Side-chain swaps in a nanobody against a CENP-V/GFA domain protein

The target, a CENP-V/GFA domain-containing protein from Agaricaceae: MSTVKPGTCLCKTIRYEVTGDPFHYVLCHCDNCKRAAGSAFMAHSYWKPEQLKITQGEPSIRHYSDNDTQSGNTIIRSFCFICGSSLFVKAAKGDFMIAQPGAIEGHQAWTPKKEVFAESRAAWLRDIAFASNKAKL

The starting nanobody: QVQLQESGGGLVQAGGSLRLSCAASGILVRLDVLAWYRQTPGKQRERIAIISRNGRTKYVDSVKGRFTISRDDAKNTMYLQMNSLIPEDTAVYYCNLEPQDLFILEDFWGRGTQVTVSS

The two are predicted to dock like this:
């Protein structure tokens, strides 16, 4: 019924699978997410526990507890110890996991539904987001 | 749990002014994006003004220069000052709190207040 798509870190040591589509997709412009991604924003695809399964390399995953969030809640950022790829984000208590969509095969078919901390969006992204968002036309 | 309550709506003549208030209770008001939406019968609810935690504002073109959103974090209240009102501004106005958190997935909404602008 639902398709299975692979996800990997850059060095391919860590492998996981996602089933179906993400139930949410958010762009975050906060400074912590920009710093963690090394980018103008961080993309977040949302998966229920039954949708995401780590299949290889779990001992190479490291976790950073980000306690310096604007919400005051601790989030856990997971990355590959070998290559540094950012892979997952989750709350300390939560039923779902965020996976960085750029690591997942087929992610180009998914469209973000929302952005947070838009007041911190880089000014040049406004032009790019407008050109790619057909709903504004 | 966050609760929002609008006040200040009513009937006003074209060219007049109204000030809407949205009182918030709960723990997230100071950290979140606050917004005003409006809805006319038969149309989708539209976001017309936004104010971020740091006070930065944005407006849709149809209200820019006439409406001013503001917030008073000490009172957990946001406002919409509406000047130079025209009949096209007639709508139900809703306050909205959008949590700036990756794990709180729902917005919070007030019940709405009617604004009617007569010619």
């Amino acid at each position: 019924m639902s398709t299975v798509k692979p996800g990997t870190c850059l060095c391919k040591t860590i492998r996981y699978e996602v089933t179906g589509d993400p139930f949410h997709y958010v762009l975050c412009h906060c400074d912590n997410c920009k710093r963690a991604a090394g980018s103008a924003f961080m993309a977040h695809s949302y998966w229920k526990p039954e949708q995401l399964k780590i299949t290889q390399g779990e001992p190479s995953i490291r976790h950073y507890s980000d306690n310096d969030t604007q919400s005051g809640n601790t989030i856990i950022r997971s990355f590959c110890f070998i290559c540094g790829s950012s892979l997952f984000v989750k709350a300390a208590k939560g039923d779902f996991m965020i996976a960085q969509p750029g690591a997942i095969e087929g992610h180009q078919a998914w469209t973000p539904k929302k952005e947070v901390f838009a007041e911190s969006r880089a000014a040049w992204l406004r032009d790019i987001a407008f050109a790619s968002n057909k709903a504004k036309l | 749990q966050v609760q929002l309550q609008e006040s200040g709506g009513g009937l006003v003549q074209a060219g007049g002014s109204l000030r809407l208030s949205c009182a918030a209770s709960g723990i997230l008001v100071r950290l979140d994006v606050l917004a005003w939406y409006r809805q006319t019968p038969g149309k989708q609810r539209e976001r017309i003004a936004i104010i971020s935690r740091n006070g930065r504002t944005k407006y849709v073109d149809s209200v820019k220069g006439r409406f001013t959103i503001s917030r008073d974090d000490a009172k957990n209240t946001m406002y919409l000052q509406m000047n130079s009102l025209i009949p096209e501004d007639t709508a139900v106005y809703y306050c909205n709190l959008e949590p700036q958190d990756l794990f709180i997935l729902e917005d919070f909404w007030g019940r709405g207040t009617q604004v009617t602008v007569s010619s």

Numbering is sequential along each chain, with no antibody scheme. The nanobody's CDR3 lay across a largely hydrophobic patch of the target, including Y46, I75, V89, F96 and I98, and reached a stretch around target K114 and F117. All structures and effects on binding here were computed, not measured. Each variant was built on the incumbent, the best design so far, and compared with it. Residues are the nanobody's unless labelled as the target's.

The first variant was L102I/F103S, in CDR3. L102 had packed against target H44 and I98, with a backbone hydrogen bond to target Y46, while F103 touched target I75, V89, K90, A91, F96 and I98. Predicted affinity was about the same, so the starting design stayed. I102 lost target H44, and serine touched only target K93. The contacts don't explain why giving up so much packing cost so little.

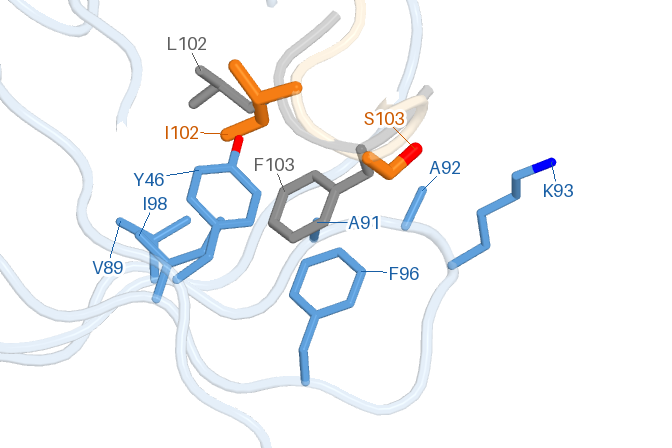
L102I/F103S near target Y46, K93, F96 and I98, with old side chains gray, new ones orange and target residues blue. These views use one predicted model apiece and draw its polar contacts as dashes; only those that persist from model to model count as bonds in the text.

S52G/L102I paired the same swap at 102 with one at CDR2's S52, which had no steady contact. It made modelled binding stronger and became the incumbent. I102 kept leucine's contacts and added target C28, glycine grazed target L137, and V33, R47 and R53 gained packing. A snugger fit may have helped, though neither swap was tested alone.

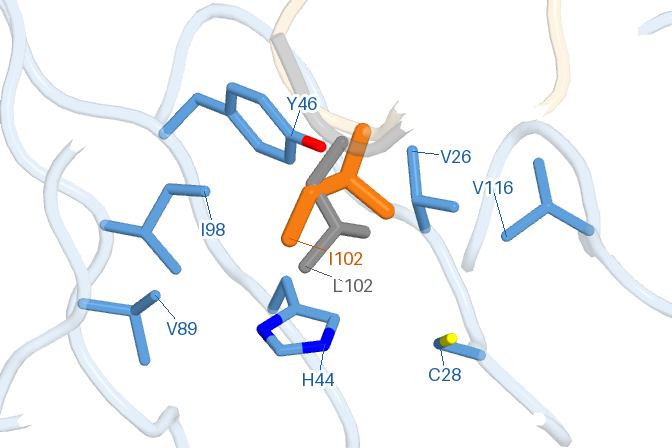
L102I among target C28, H44, Y46 and I98.

In I50V/L105V, CDR2's I50 had rested on target L137, and CDR3's L105 on target F23, Y46 and F96. Predicted binding went up, and both swaps were kept. V50 had no steady contact, while V105 added target H24 to leucine's partners. Compact valine may have nestled better among those rings.

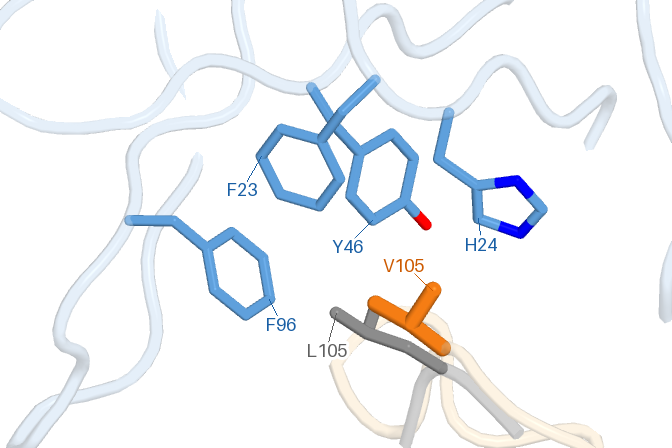
L105V beside target F23, H24, Y46 and F96.

R53Y/V105Y replaced that valine and a CDR2 arginine that hydrogen-bonded to target Q70, packed on target F117 and formed a salt bridge with target E119. Computed affinity was far lower. Y53 hydrogen-bonded to target E119 and S120 but could not pair charges, and Y105 lost target Y46 and F96. The missing charge, excess bulk at 105, or both could have been responsible.

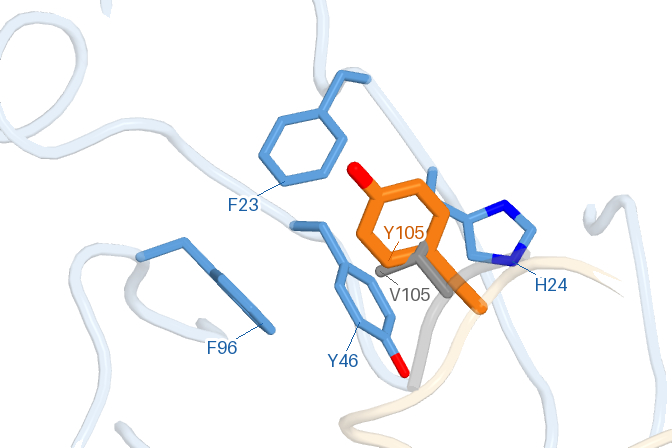
V105Y with target F23, H24, Y46 and F96.

D32N/E98D changed CDR1's D32, which had no steady partner, and CDR3's E98, which by then only brushed target K114 and E115. It strengthened predicted binding and took over as incumbent. N32 still made no steady contact, but D98 formed salt bridges with target K114 and K134. The shorter acid plausibly sat better between the lysines, although removing the charge at 32 may also have mattered.

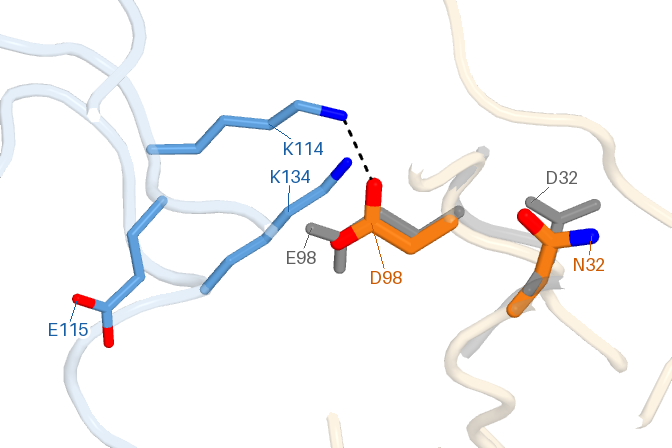
E98D and D32N, with target K114, E115 and K134.

V50I/D98I replaced that bridging aspartate and V50, which in this incumbent touched target L137. Modelled binding stayed about level, and the incumbent remained. I50 had no steady contact, the isoleucine at 98 merely grazed target K114, and D107 lost its salt bridge to target K134. A new bridge from K58 to target D127 may have compensated.

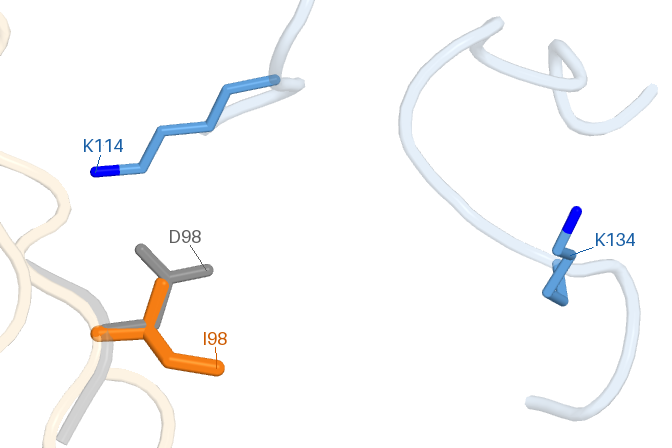
D98I near target K114 and K134.

D98Y/Q100I changed the same aspartate along with Q100, which packed against target V116 and F117 and hydrogen-bonded to the latter's backbone. Predicted affinity was much lower. Y98 lay against target K114 and E115, bonding to the latter's backbone, and I100 touched target S71 and F117. The salt bridges at 98 and 107 vanished, but the previous variant had tolerated that, so tyrosine's bulk or glutamine's lost hydrogen bond seemed likelier causes.

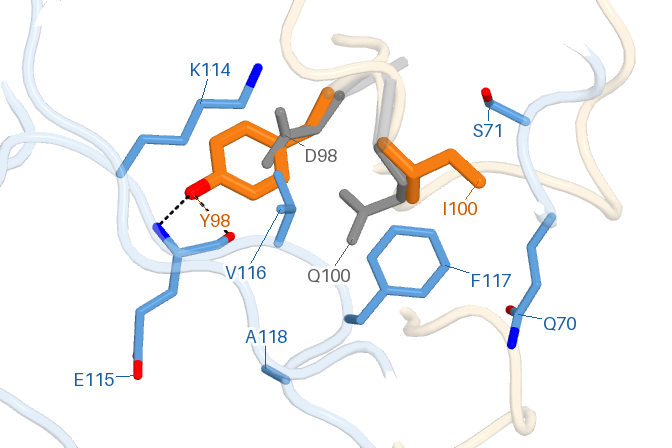
Q100I and D98Y around target S71, K114, E115, V116 and F117.

For R56N/V105P, CDR2's R56 had no steady contact, and V105 now sat against target H24, Y46 and F96. The pair made computed binding weaker. N56 found no partner either. Proline packed against target H24 and bonded to it through the backbone, but left the other two rings, which probably hurt.

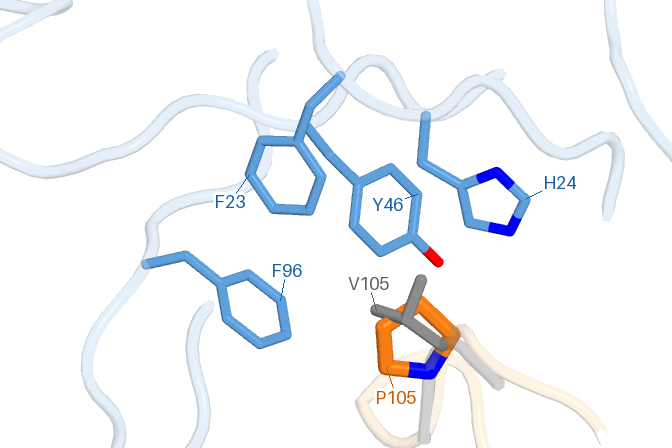
V105P beside target H24, Y46 and F96.

V50G/P99I involved the valine on target L137 and a CDR3 proline whose backbone hydrogen-bonded to target K114. Predicted binding went down. Glycine hardly reached target L137, and although I99 kept the backbone bond, D98 lost its bridge to target K134. Both swaps allowed more backbone freedom, which may have loosened the binding surface.

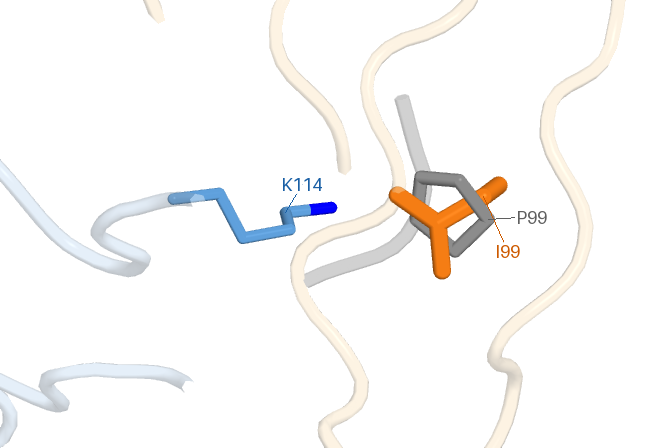
P99I next to target K114.

N54H/P99D changed that proline together with CDR2's N54, which lay against target E119. Modelled affinity was far lower. H54 had no steady contact, D99 kept the backbone bond, and R47 and V50 came away from target L137. Proline may have mattered for loop shape, but the histidine could equally have been at fault.

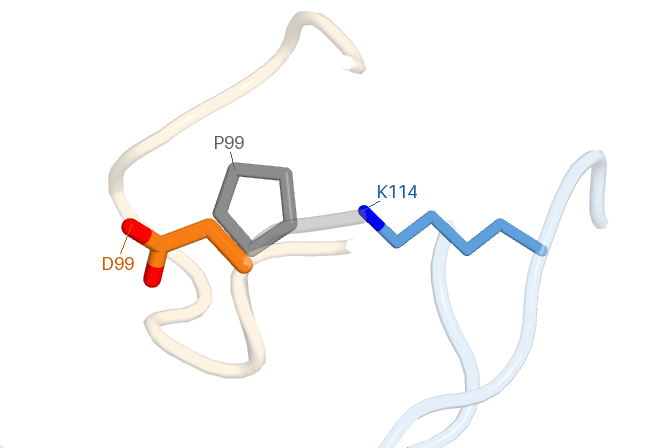
P99D next to target K114.

In I102L/V105P, I102 had packed against target H44 and I98, and V105 against target H24, Y46 and F96. The swaps weakened predicted binding. Leucine kept its predecessor's contacts and added target V26, while proline again lost target Y46. That loss, shared by both V105P variants, made proline the likelier culprit.

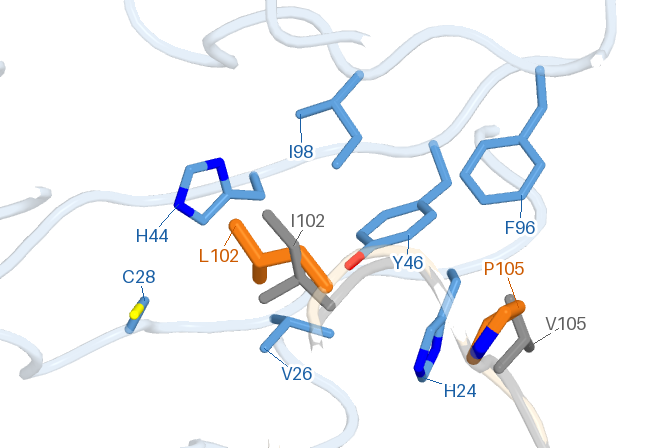
I102L and V105P among target H24, V26, H44, Y46, F96 and I98.

N54H/I102M again replaced the asparagine on target E119 and the isoleucine on target H44 and I98. Computed binding dropped sharply. H54 touched target E119 this time, while methionine reached target C28 and C33, kept target H44 and left target I98. It may have been too long for the spot, though both N54H variants fared very poorly.

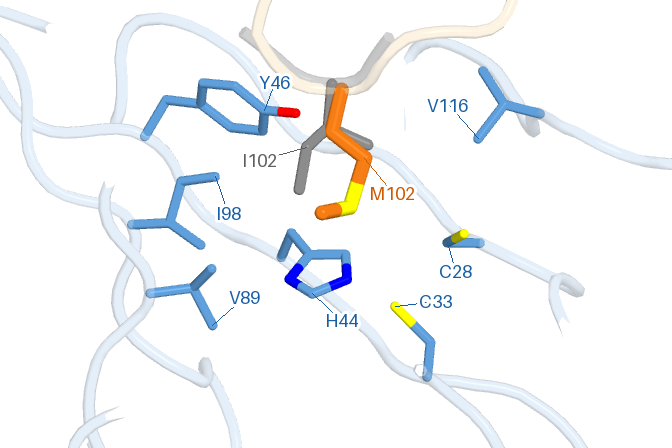
I102M among target C28, C33, H44 and I98.

D98N/F103W altered the aspartate between the two target lysines and the phenylalanine in the hydrophobic patch. Predicted affinity was far lower. N98 made only a hydrogen bond to target K114, and D107 switched from target K134 to K114. Tryptophan kept most of the packing but lost target I75, so its larger ring possibly fitted awkwardly.

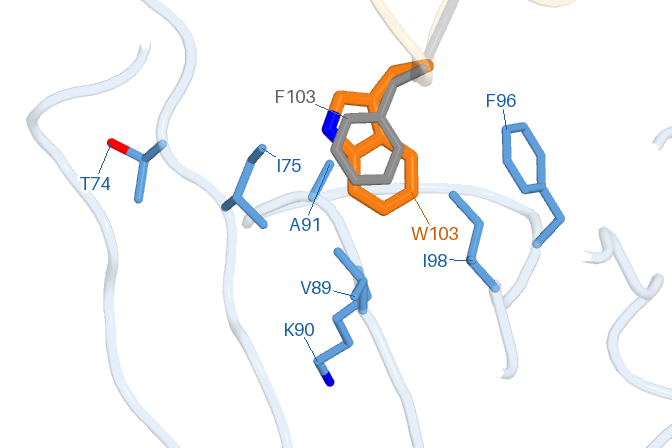
F103W against target I75, V89, K90, A91, F96 and I98.

P99R/F103L changed the proline bonded to target K114 and the same phenylalanine. It made modelled binding much weaker. R99 lost the backbone bond and only skimmed the surface, while leucine retained just target I75, K90 and A91. A positive charge near target K114 may have been unwelcome, and the thinner packing could have contributed.

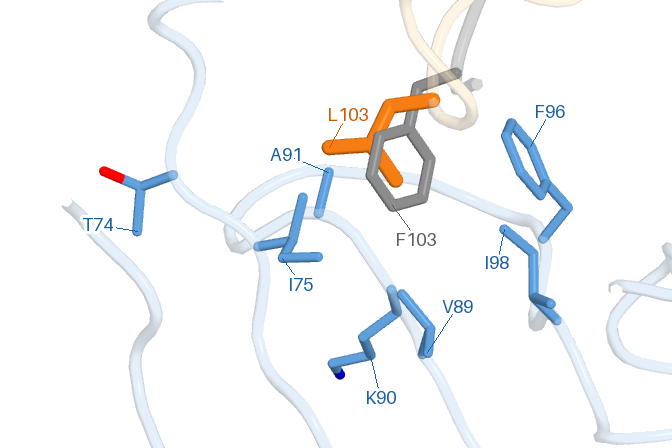
F103L against target I75, V89, K90, A91, F96 and I98.

F103R/D107P replaced the phenylalanine in the patch and the CDR3 aspartate bridging to target K134. Predicted binding fell. Arginine touched only target I75, A91 and A92, proline had no steady contact, and D98 also lost its bridge to target K134. A charge probably suited the greasy patch poorly, though proline might also have distorted the loop.

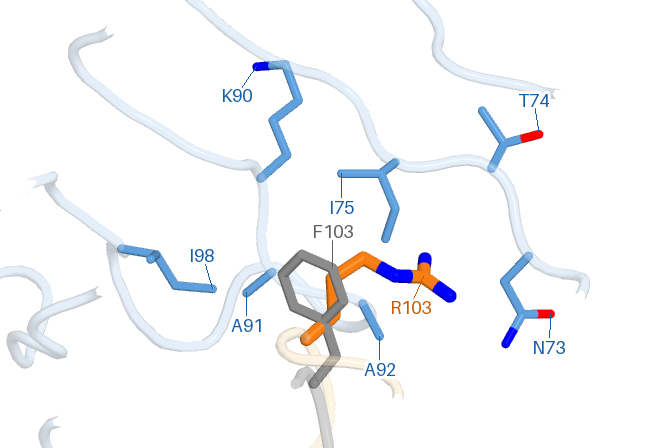
F103R near target I75, A91, A92 and I98.

D98N/V105I changed the aspartate bridging target K114 and K134 and the valine on target H24, Y46 and F96. Computed affinity was lower. N98 again only hydrogen-bonded to target K114, D107 lost its bridge, and isoleucine lost target F96. Even one extra carbon at 105 may have been too much, but D98N could also account for the drop.

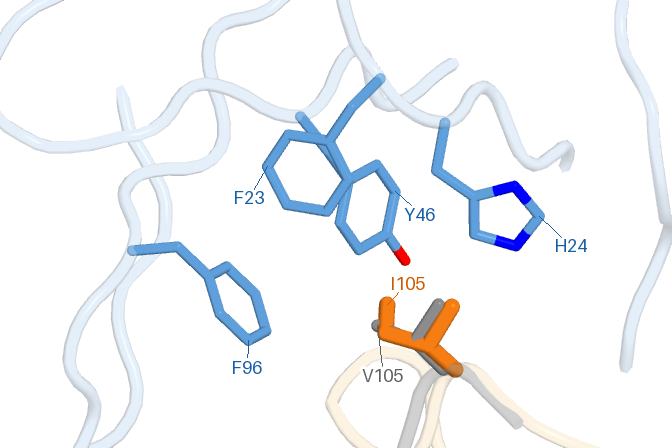
V105I beside target H24, Y46 and F96.

The best design overall carried D32N/I50V/S52G/E98D/L102I/L105V. It was predicted to bind far better than the start, with a confidently modelled interface.

Its sequence: QVQLQESGGGLVQAGGSLRLSCAASGILVRLNVLAWYRQTPGKQRERIAVIGRNGRTKYVDSVKGRFTISRDDAKNTMYLQMNSLIPEDTAVYYCNLDPQDIFIVEDFWGRGTQVTVSS

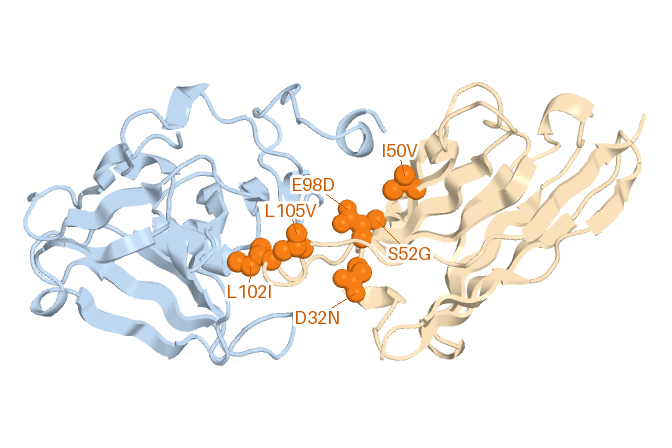
The whole final complex, target pale blue and nanobody pale orange, with side chains that differ from the start as orange spheres.

The predictions favor a CDR3 with closely fitted hydrophobic side chains: isoleucine at 102 against target H44 and I98, phenylalanine at 103 across the patch from target I75 to F96, and small valine at 105 against target H24, Y46 and F96. Beside these, they favor aspartates at 98 and 107 facing the target's lysines, proline at 99, and glutamine at 100 bonding to the backbone of target F117. In CDR2, they favor R53 and N54 at target E119.

They lean against tyrosine, isoleucine or proline at 105, tryptophan, leucine or arginine at 103, methionine at 102, histidine at 54, and replacing P99. Every swap came with a partner, so these preferences are inferences, and the ties involving F103S and D98I suggest that even prominent contacts were not always essential.